The starting design was a 118-residue nanobody that sat against thioredoxin mainly through CDR2, covering several loops and the neighbouring helices.

Target sequence: MGDHGNVKIVTDKSDLEKILKDAGGKLVIIDFSAKWCGPCKNIHPKYTALSSQYSDAVFLTVDVDDAEEIAAAYDVSSMPTFVFVKNGKSVERFSGANPTKLEEMINKLK

Starting sequence: ELQLVESGGGLVQAGGSLTVSCAASGRTSGIKRMGWSRQAPGKERELVAVIFRLGILSYADTVKGRFTISRDNAKNTLYLQMNSLKPEDTAMYYCAAGVGSGGPFDYWGQGTQVTVSG

Predicted starting complex, target first:
Amino acid sequence: MGDHGNVKIVTDKSDLEKILKDAGGKLVIIDFSAKWCGPCKNIHPKYTALSSQYSDAVFLTVDVDDAEEIAAAYDVSSMPTFVFVKNGKSVERFSGANPTKLEEMINKLK
Amino acid sequence: ELQLVESGGGLVQAGGSLTVSCAASGRTSGIKRMGWSRQAPGKERELVAVIFRLGILSYADTVKGRFTISRDNAKNTLYLQMNSLKPEDTAMYYCAAGVGSGGPFDYWGQGTQVTVSG
Repeated sequence: MGDHGNVKIVTDKSDLEKILKDAGGKLVIIDFSAKWCGPCKNIHPKYTALSSQYSDAVFLTVDVDDAEEIAAAYDVSSMPTFVFVKNGKSVERFSGANPTKLEEMINKLK
Repeated sequence: ELQLVESGGGLVQAGGSLTVSCAASGRTSGIKRMGWSRQAPGKERELVAVIFRLGILSYADTVKGRFTISRDNAKNTLYLQMNSLKPEDTAMYYCAAGVGSGGPFDYWGQGTQVTVSG
């Protein structure tokens, strides 16, 4: 059992929309993943740690098994995919378990 | 009764390419994801690639960039294109399908052997 830090799991599209609206100008990161996805599991400890380290940003996870339609609405084509949102708009994204790029992108966009 | 039949395995030289196929027949409604797992002698079964109903993909780190999963819905056929093959890719390759949330897959084919020499 791993530490979830400040990561919030989102399964409902209306809850996601509310979170994005409530975040305002704060950076929101959405990790599109699945529990059985090996690369997703490999980067999970770093994502959790970053959520505690960058408390001025909002860290979310969408499990594709539970909410494939949310992932499809964001045009996610592979896992893991990290989508970076500010002011309700996707401003960056990348796919793959790249912990260095993840932290660099958070620092750039926060 | 969902049935999954793999084909296309064989012997290939290191650095070479091979495509394995999986024909799905019977009841295919309710499938959330399909994919491939592999098992080398003396090792546990390893998840290789997954495709979800809406087209989202996942690959094991060990094959990412070299293997491509795809499907042809008109033929009810799933493919795994394997490039830049290595001896460690030698395994029985199983087509699989998942309908539930308890793991990636619930239904399995009998497998097709891929042997990479060299």

All structures and effects described here were model-based predictions, and none was tested experimentally. Numbering is sequential along each chain and follows no antibody scheme.

Binder Leu47, Val50, Phe52 and Pro104 gathered around target Trp36, while binder Phe52, Ile56 and Ser58 covered target Met79. The backbone of binder Leu57 paired with that of target Ser77 and Met79. Binder Arg33 and Arg53 formed salt bridges with target Asp65 and Glu69, respectively. This design was the first lead, and each variant was made from and compared with the current lead.

Incorporating Phe52→Ser + Arg53→Gly was predicted to reduce affinity sharply. No reliable pose emerged. The pair removed both a ring lying against target Trp36, Val64 and Met79 and the salt bridge to Glu69, and either loss could have been responsible.

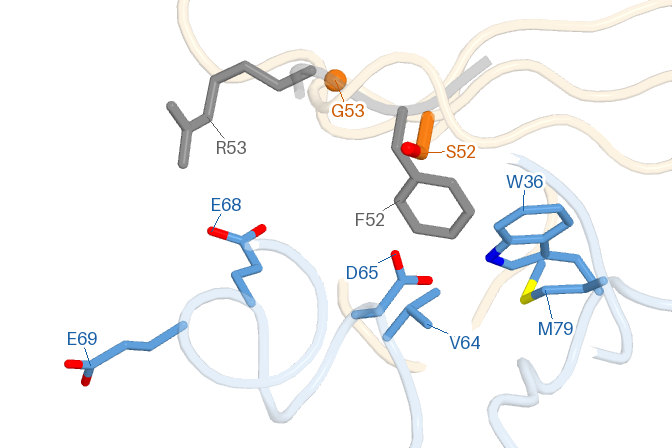
Phe52→Ser + Arg53→Gly, with old side chains in gray, new in orange, and target Trp36, Val64, Glu69 and Met79 in blue. In every panel, a dashed line is a polar contact in that particular model; the discussion ignores those that don't recur across predictions.

The Leu57→Trp + Gly103→Lys variant, modelled in complex with the target, was seemingly a stronger binder and became the current lead. Binder Trp57 kept the backbone pairing, added a hydrogen bond to the backbone of target Ser77, and rested against Ser77 and Ser78. Binder Lys103 only grazed target Trp36 and Asp65. The broad indole plausibly suited this loop, although the two substitutions were not separated.

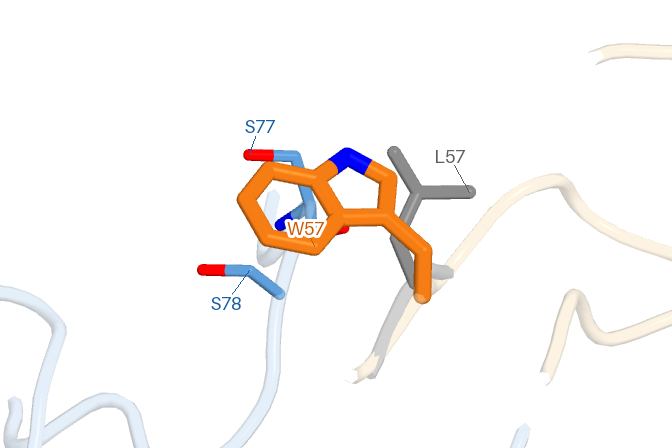
Leu57→Trp beside target Ser77 and Ser78.

The binder was next altered by Leu54→Val, and its predicted grip loosened greatly. Leucine had contacted target Glu68, Glu69 and Ala72 and made a backbone hydrogen bond to Glu68. Valine scarcely reached Glu68, and binder Ile56 lost target Ala71. In this background, the shorter side chain apparently seated CDR2 less well against the helix.

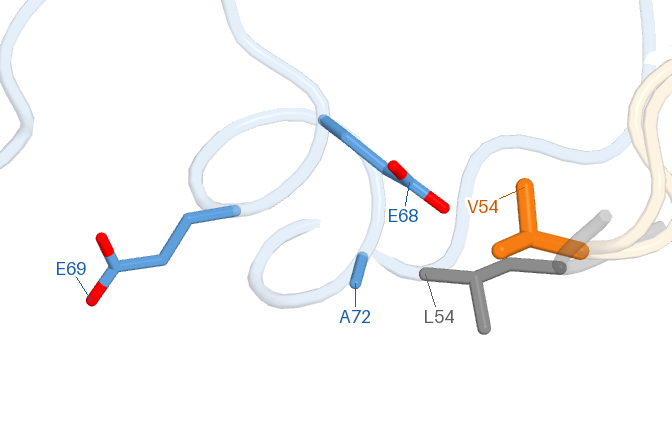
Leu54→Val beside target Glu68, Glu69 and Ala72.

The Tyr59→Val substitution boosted predicted affinity and was carried forward. Both side chains merely brushed target Pro39, so direct contacts did not explain the gain. Elsewhere, binder Ile56 shifted from target Ser77 to Val76 and binder Asp61 met target Pro39, suggesting an indirect effect.

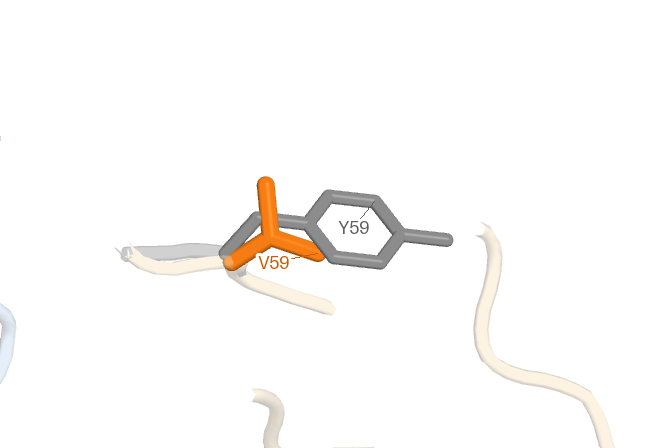
Tyr59→Val, with no target residue close enough to be drawn.

Incorporating Leu54→Phe + Ile56→Leu was predicted to reduce affinity markedly. Binder Phe54 reached target Ala71 but lacked the backbone hydrogen bond to Glu68, while binder Leu56 exchanged target Ala71 and Ser78 for Ser77. Binder Trp57 lost its hydrogen bonds to target Ser77, so shape probably mattered here as well as hydrophobicity.

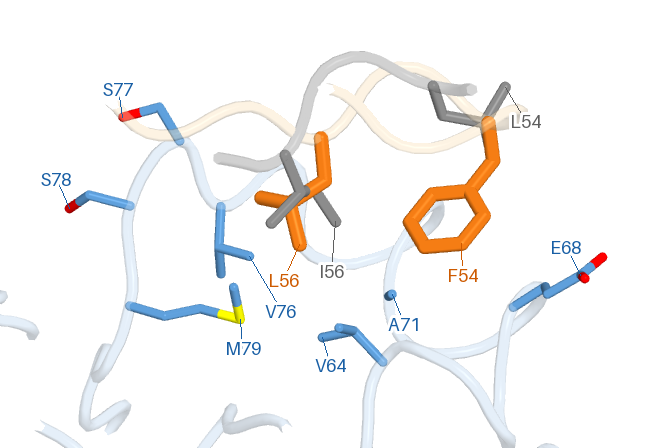
Leu54→Phe + Ile56→Leu among target Val64, Glu68, Ala71, Val76 and Ser77.

The modelled Pro104→Gly variant was seemingly a much weaker binder. Proline had lain against target Trp36, which glycine hardly touched, and binder Phe52 and Leu54 each lost an interaction with target Glu68. Proline rings stack well on indoles and stiffen loops, and both properties may have counted.

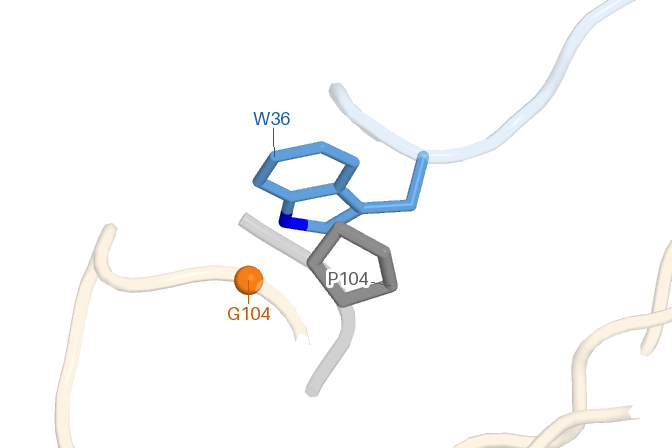
Pro104→Gly beside target Trp36.

With Ser58→Tyr + Ser101→Glu, the binder's computed grip loosened considerably. Binder Tyr58 added contact with target Trp36, but neighbouring Trp57 lost its backbone pairing with target Ser77 and Met79. Binder Glu101 also brought a negative charge close to target Asp66. Crowding and repulsion were both plausible causes.

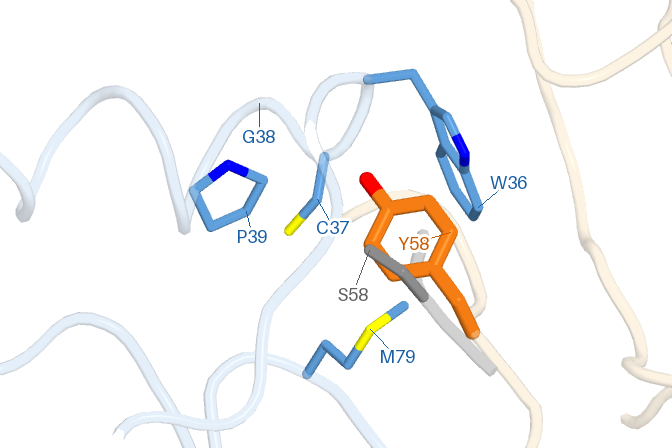
Ser58→Tyr beside target Trp36, Cys37, Pro39 and Met79.

The Phe52→Tyr + Pro104→Trp substitutions severely compromised predicted affinity. The binder could not be placed with confidence. Both original residues had touched target Trp36, and enlarging them together may have overfilled the space around it.

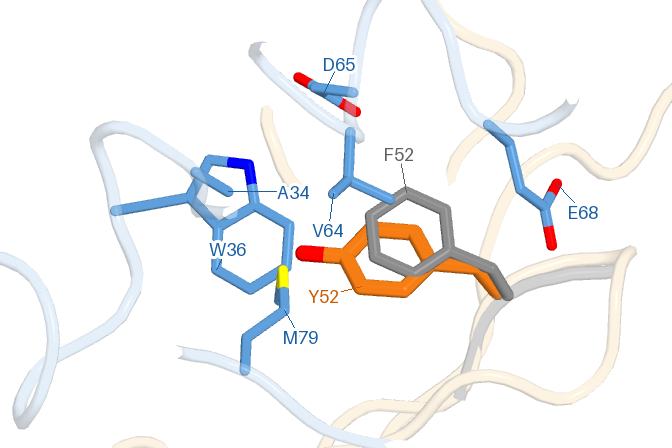
Phe52→Tyr laid onto the earlier design's pose, near target Ala34, Trp36, Val64 and Met79.

Incorporating Ser58→Val + Pro104→Gln was expected to reduce affinity substantially. Binder Gln104 still met target Trp36, but position 58 moved from target Met79 to Ser77 and Ser78. Binder Phe52 lost target Met79 and binder Ile56 lost target Val64 and Val76, suggesting that CDR2 had slid off the hydrophobic patch.

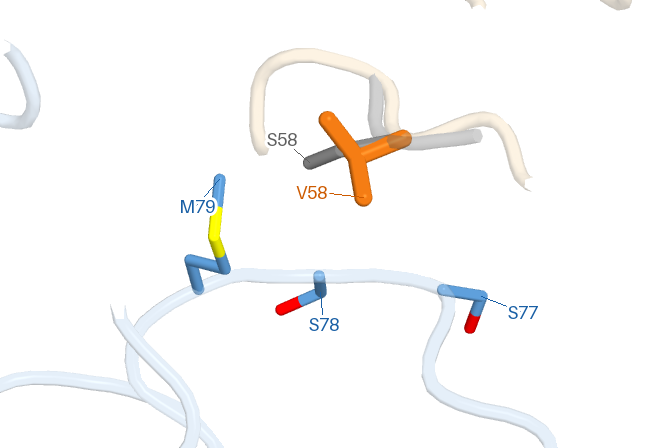
Ser58→Val near target Ser77, Ser78 and Met79, with the old binder laid onto the new pose.

The Phe52→Tyr + Leu54→Val variant, modelled on the target, was seemingly a stronger binder and became the current lead. Binder Tyr52 traded target Trp36 and Glu68 for Ala34, retaining Val64, Asp65 and Met79. Binder Val54 contacted target Glu68 without the former hydrogen bond. New salt bridges joined binder Lys32 to target Asp65 and binder Arg53 to target Glu68, perhaps outweighing the losses. Both substitutions had appeared in much weaker variants, so their value apparently depended on the surrounding residues.

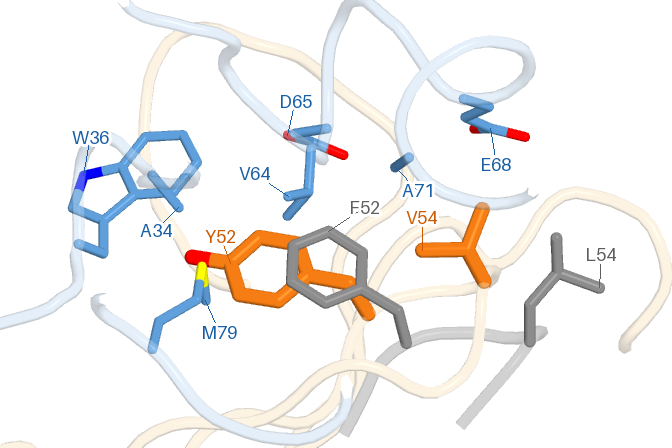
Phe52→Tyr + Leu54→Val among target Ala34, Trp36, Asp65, Glu68 and Met79.

The binder was then altered by Trp57→Ser, which loosened its predicted grip. Serine preserved the backbone pairing but gave up the packing against target Ser77 and Ser78 and the extra hydrogen bond. Binder Lys32 also lost its salt bridge. This single substitution supported a contribution from the indole itself.

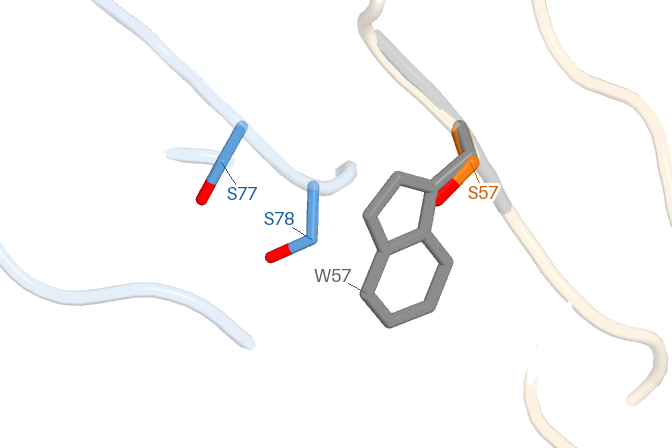
Trp57→Ser beside target Ser77 and Ser78.

The Arg33→His + Trp57→Thr substitutions greatly compromised computed affinity. Threonine, like serine, kept only the backbone pairing. Histidine, shorter than arginine and mostly neutral, offered target Asp65 a hydrogen bond in place of a salt bridge, and the bridge from binder Lys32 disappeared too. Lost charge pairing probably compounded the missing indole.

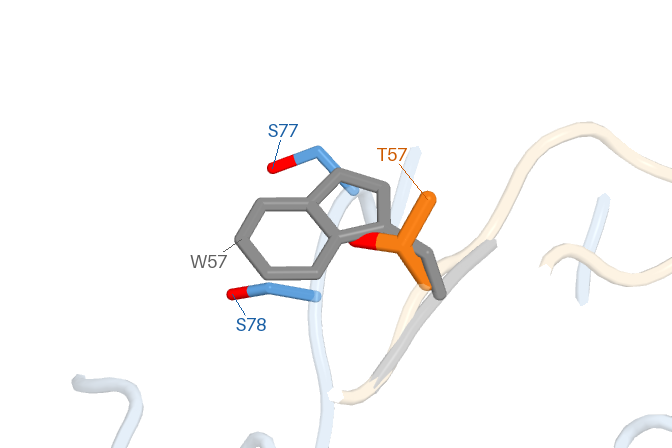
Trp57→Thr beside target Ser77 and Ser78.

Incorporating Gly55→Leu + Ser101→Pro was predicted to reduce affinity. Binder position 55 still only skimmed target Ser77, while position 101 lost its faint contact with target Lys35 and Trp36. Binder Trp57 lost its extra hydrogen bond, possibly because removing a glycine or adding a proline restricted loop geometry.

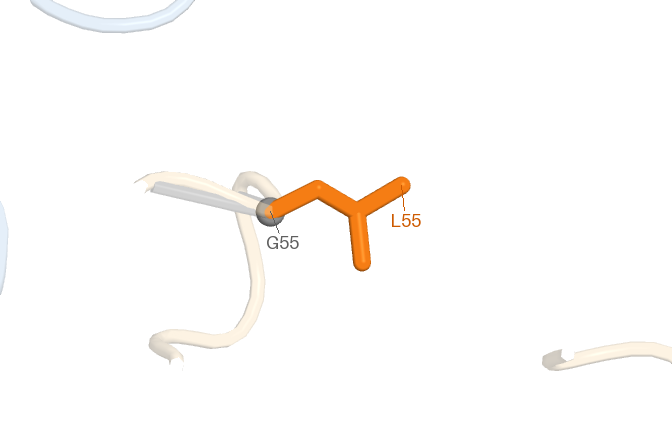
Gly55→Leu, with no target residue near enough to be drawn.

The modelled Tyr52→Leu + Ser58→Pro variant was seemingly a far weaker binder. Tyrosine had covered target Ala34, Val64, Asp65 and Met79, and serine had adjoined target Cys37 and Met79. Losing the aromatic ring or distorting the backbone beside binder Trp57 could have been the cause, but no dependable pose was available to show this.

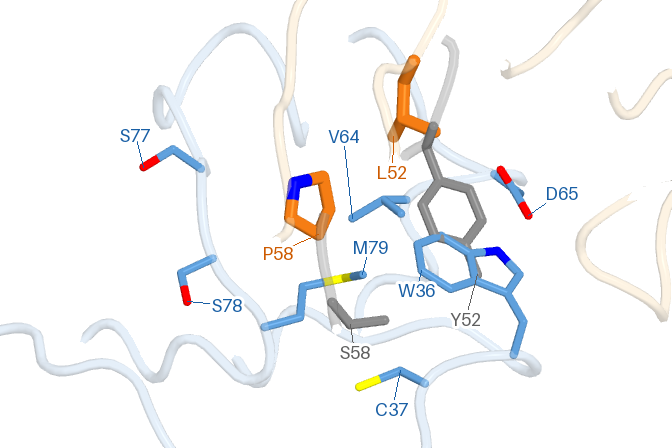
Tyr52→Leu + Ser58→Pro among target Trp36, Cys37, Val64 and Met79.

With Tyr52→Phe + Lys103→Gly, the predicted grip loosened sharply. Binder Phe52 regained target Trp36, but binder Arg53 lost its bridge to target Glu68 and binder Ile56 left target Val64 and Ala71. Binder Val54 was again paired with Phe52, consistent with valine needing tyrosine there. An effect of binder position 103 could not be excluded, although both residues only grazed target Trp36.

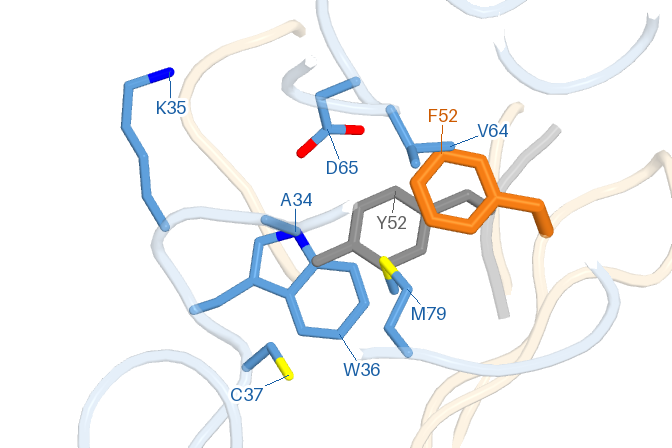
Tyr52→Phe beside target Ala34, Trp36, Val64, Asp65 and Met79.

The Arg33→Asn + Gly102→Glu substitutions heavily compromised predicted affinity, leaving no trustworthy pose. Arginine had lain against target Trp36 and paired with Asp65, whereas glycine had made little contact. Removing a positive charge and adding a negative one probably suited this acidic surface poorly.

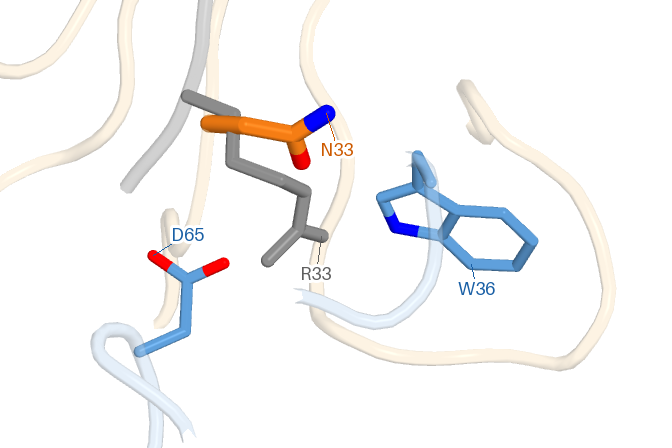
Arg33→Asn beside target Trp36 and Asp65.

The best design overall carried Phe52→Tyr + Leu54→Val + Leu57→Trp + Tyr59→Val + Gly103→Lys. It was predicted to bind far better than the starting design, through a confidently modelled interface.

Final sequence: ELQLVESGGGLVQAGGSLTVSCAASGRTSGIKRMGWSRQAPGKERELVAVIYRVGIWSVADTVKGRFTISRDNAKNTLYLQMNSLKPEDTAMYYCAAGVGSGKPFDYWGQGTQVTVSG

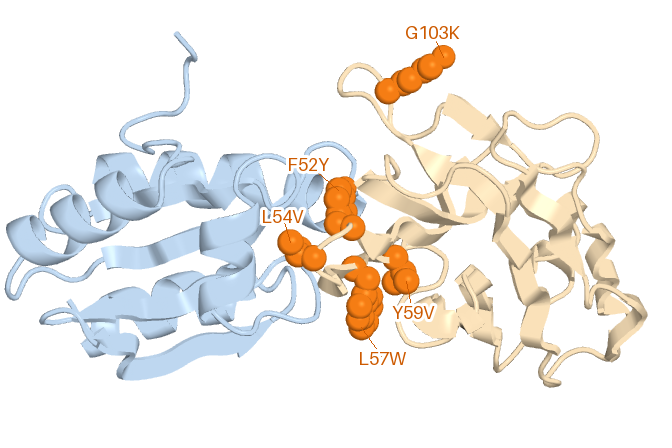
The final complex, with the target in pale blue, the binder in pale orange and side chains differing from the start as orange spheres.

The predictions favored a binder that covered target Val64, Val76 and Met79 with CDR2 while pairing its backbone with target Ser77 and Met79. On the binder, this meant an aromatic residue at 52, isoleucine at 56, tryptophan at 57 and a small serine at 58. Valine was preferred to tyrosine at 59, whereas valine at 54 was favored only alongside Tyr52. Around this core, the preferred design held binder Pro104 against target Trp36, and the positive side chains of binder Lys32, Arg33 and Arg53 against target Asp65 and Glu68.

The predictions disfavored removing the ring at binder position 57 or 104. On the less direct evidence of paired substitutions, they also disfavored replacing binder Ser58, losing the arginines at 33 and 53, and placing glutamate at 101 or 102 in CDR3.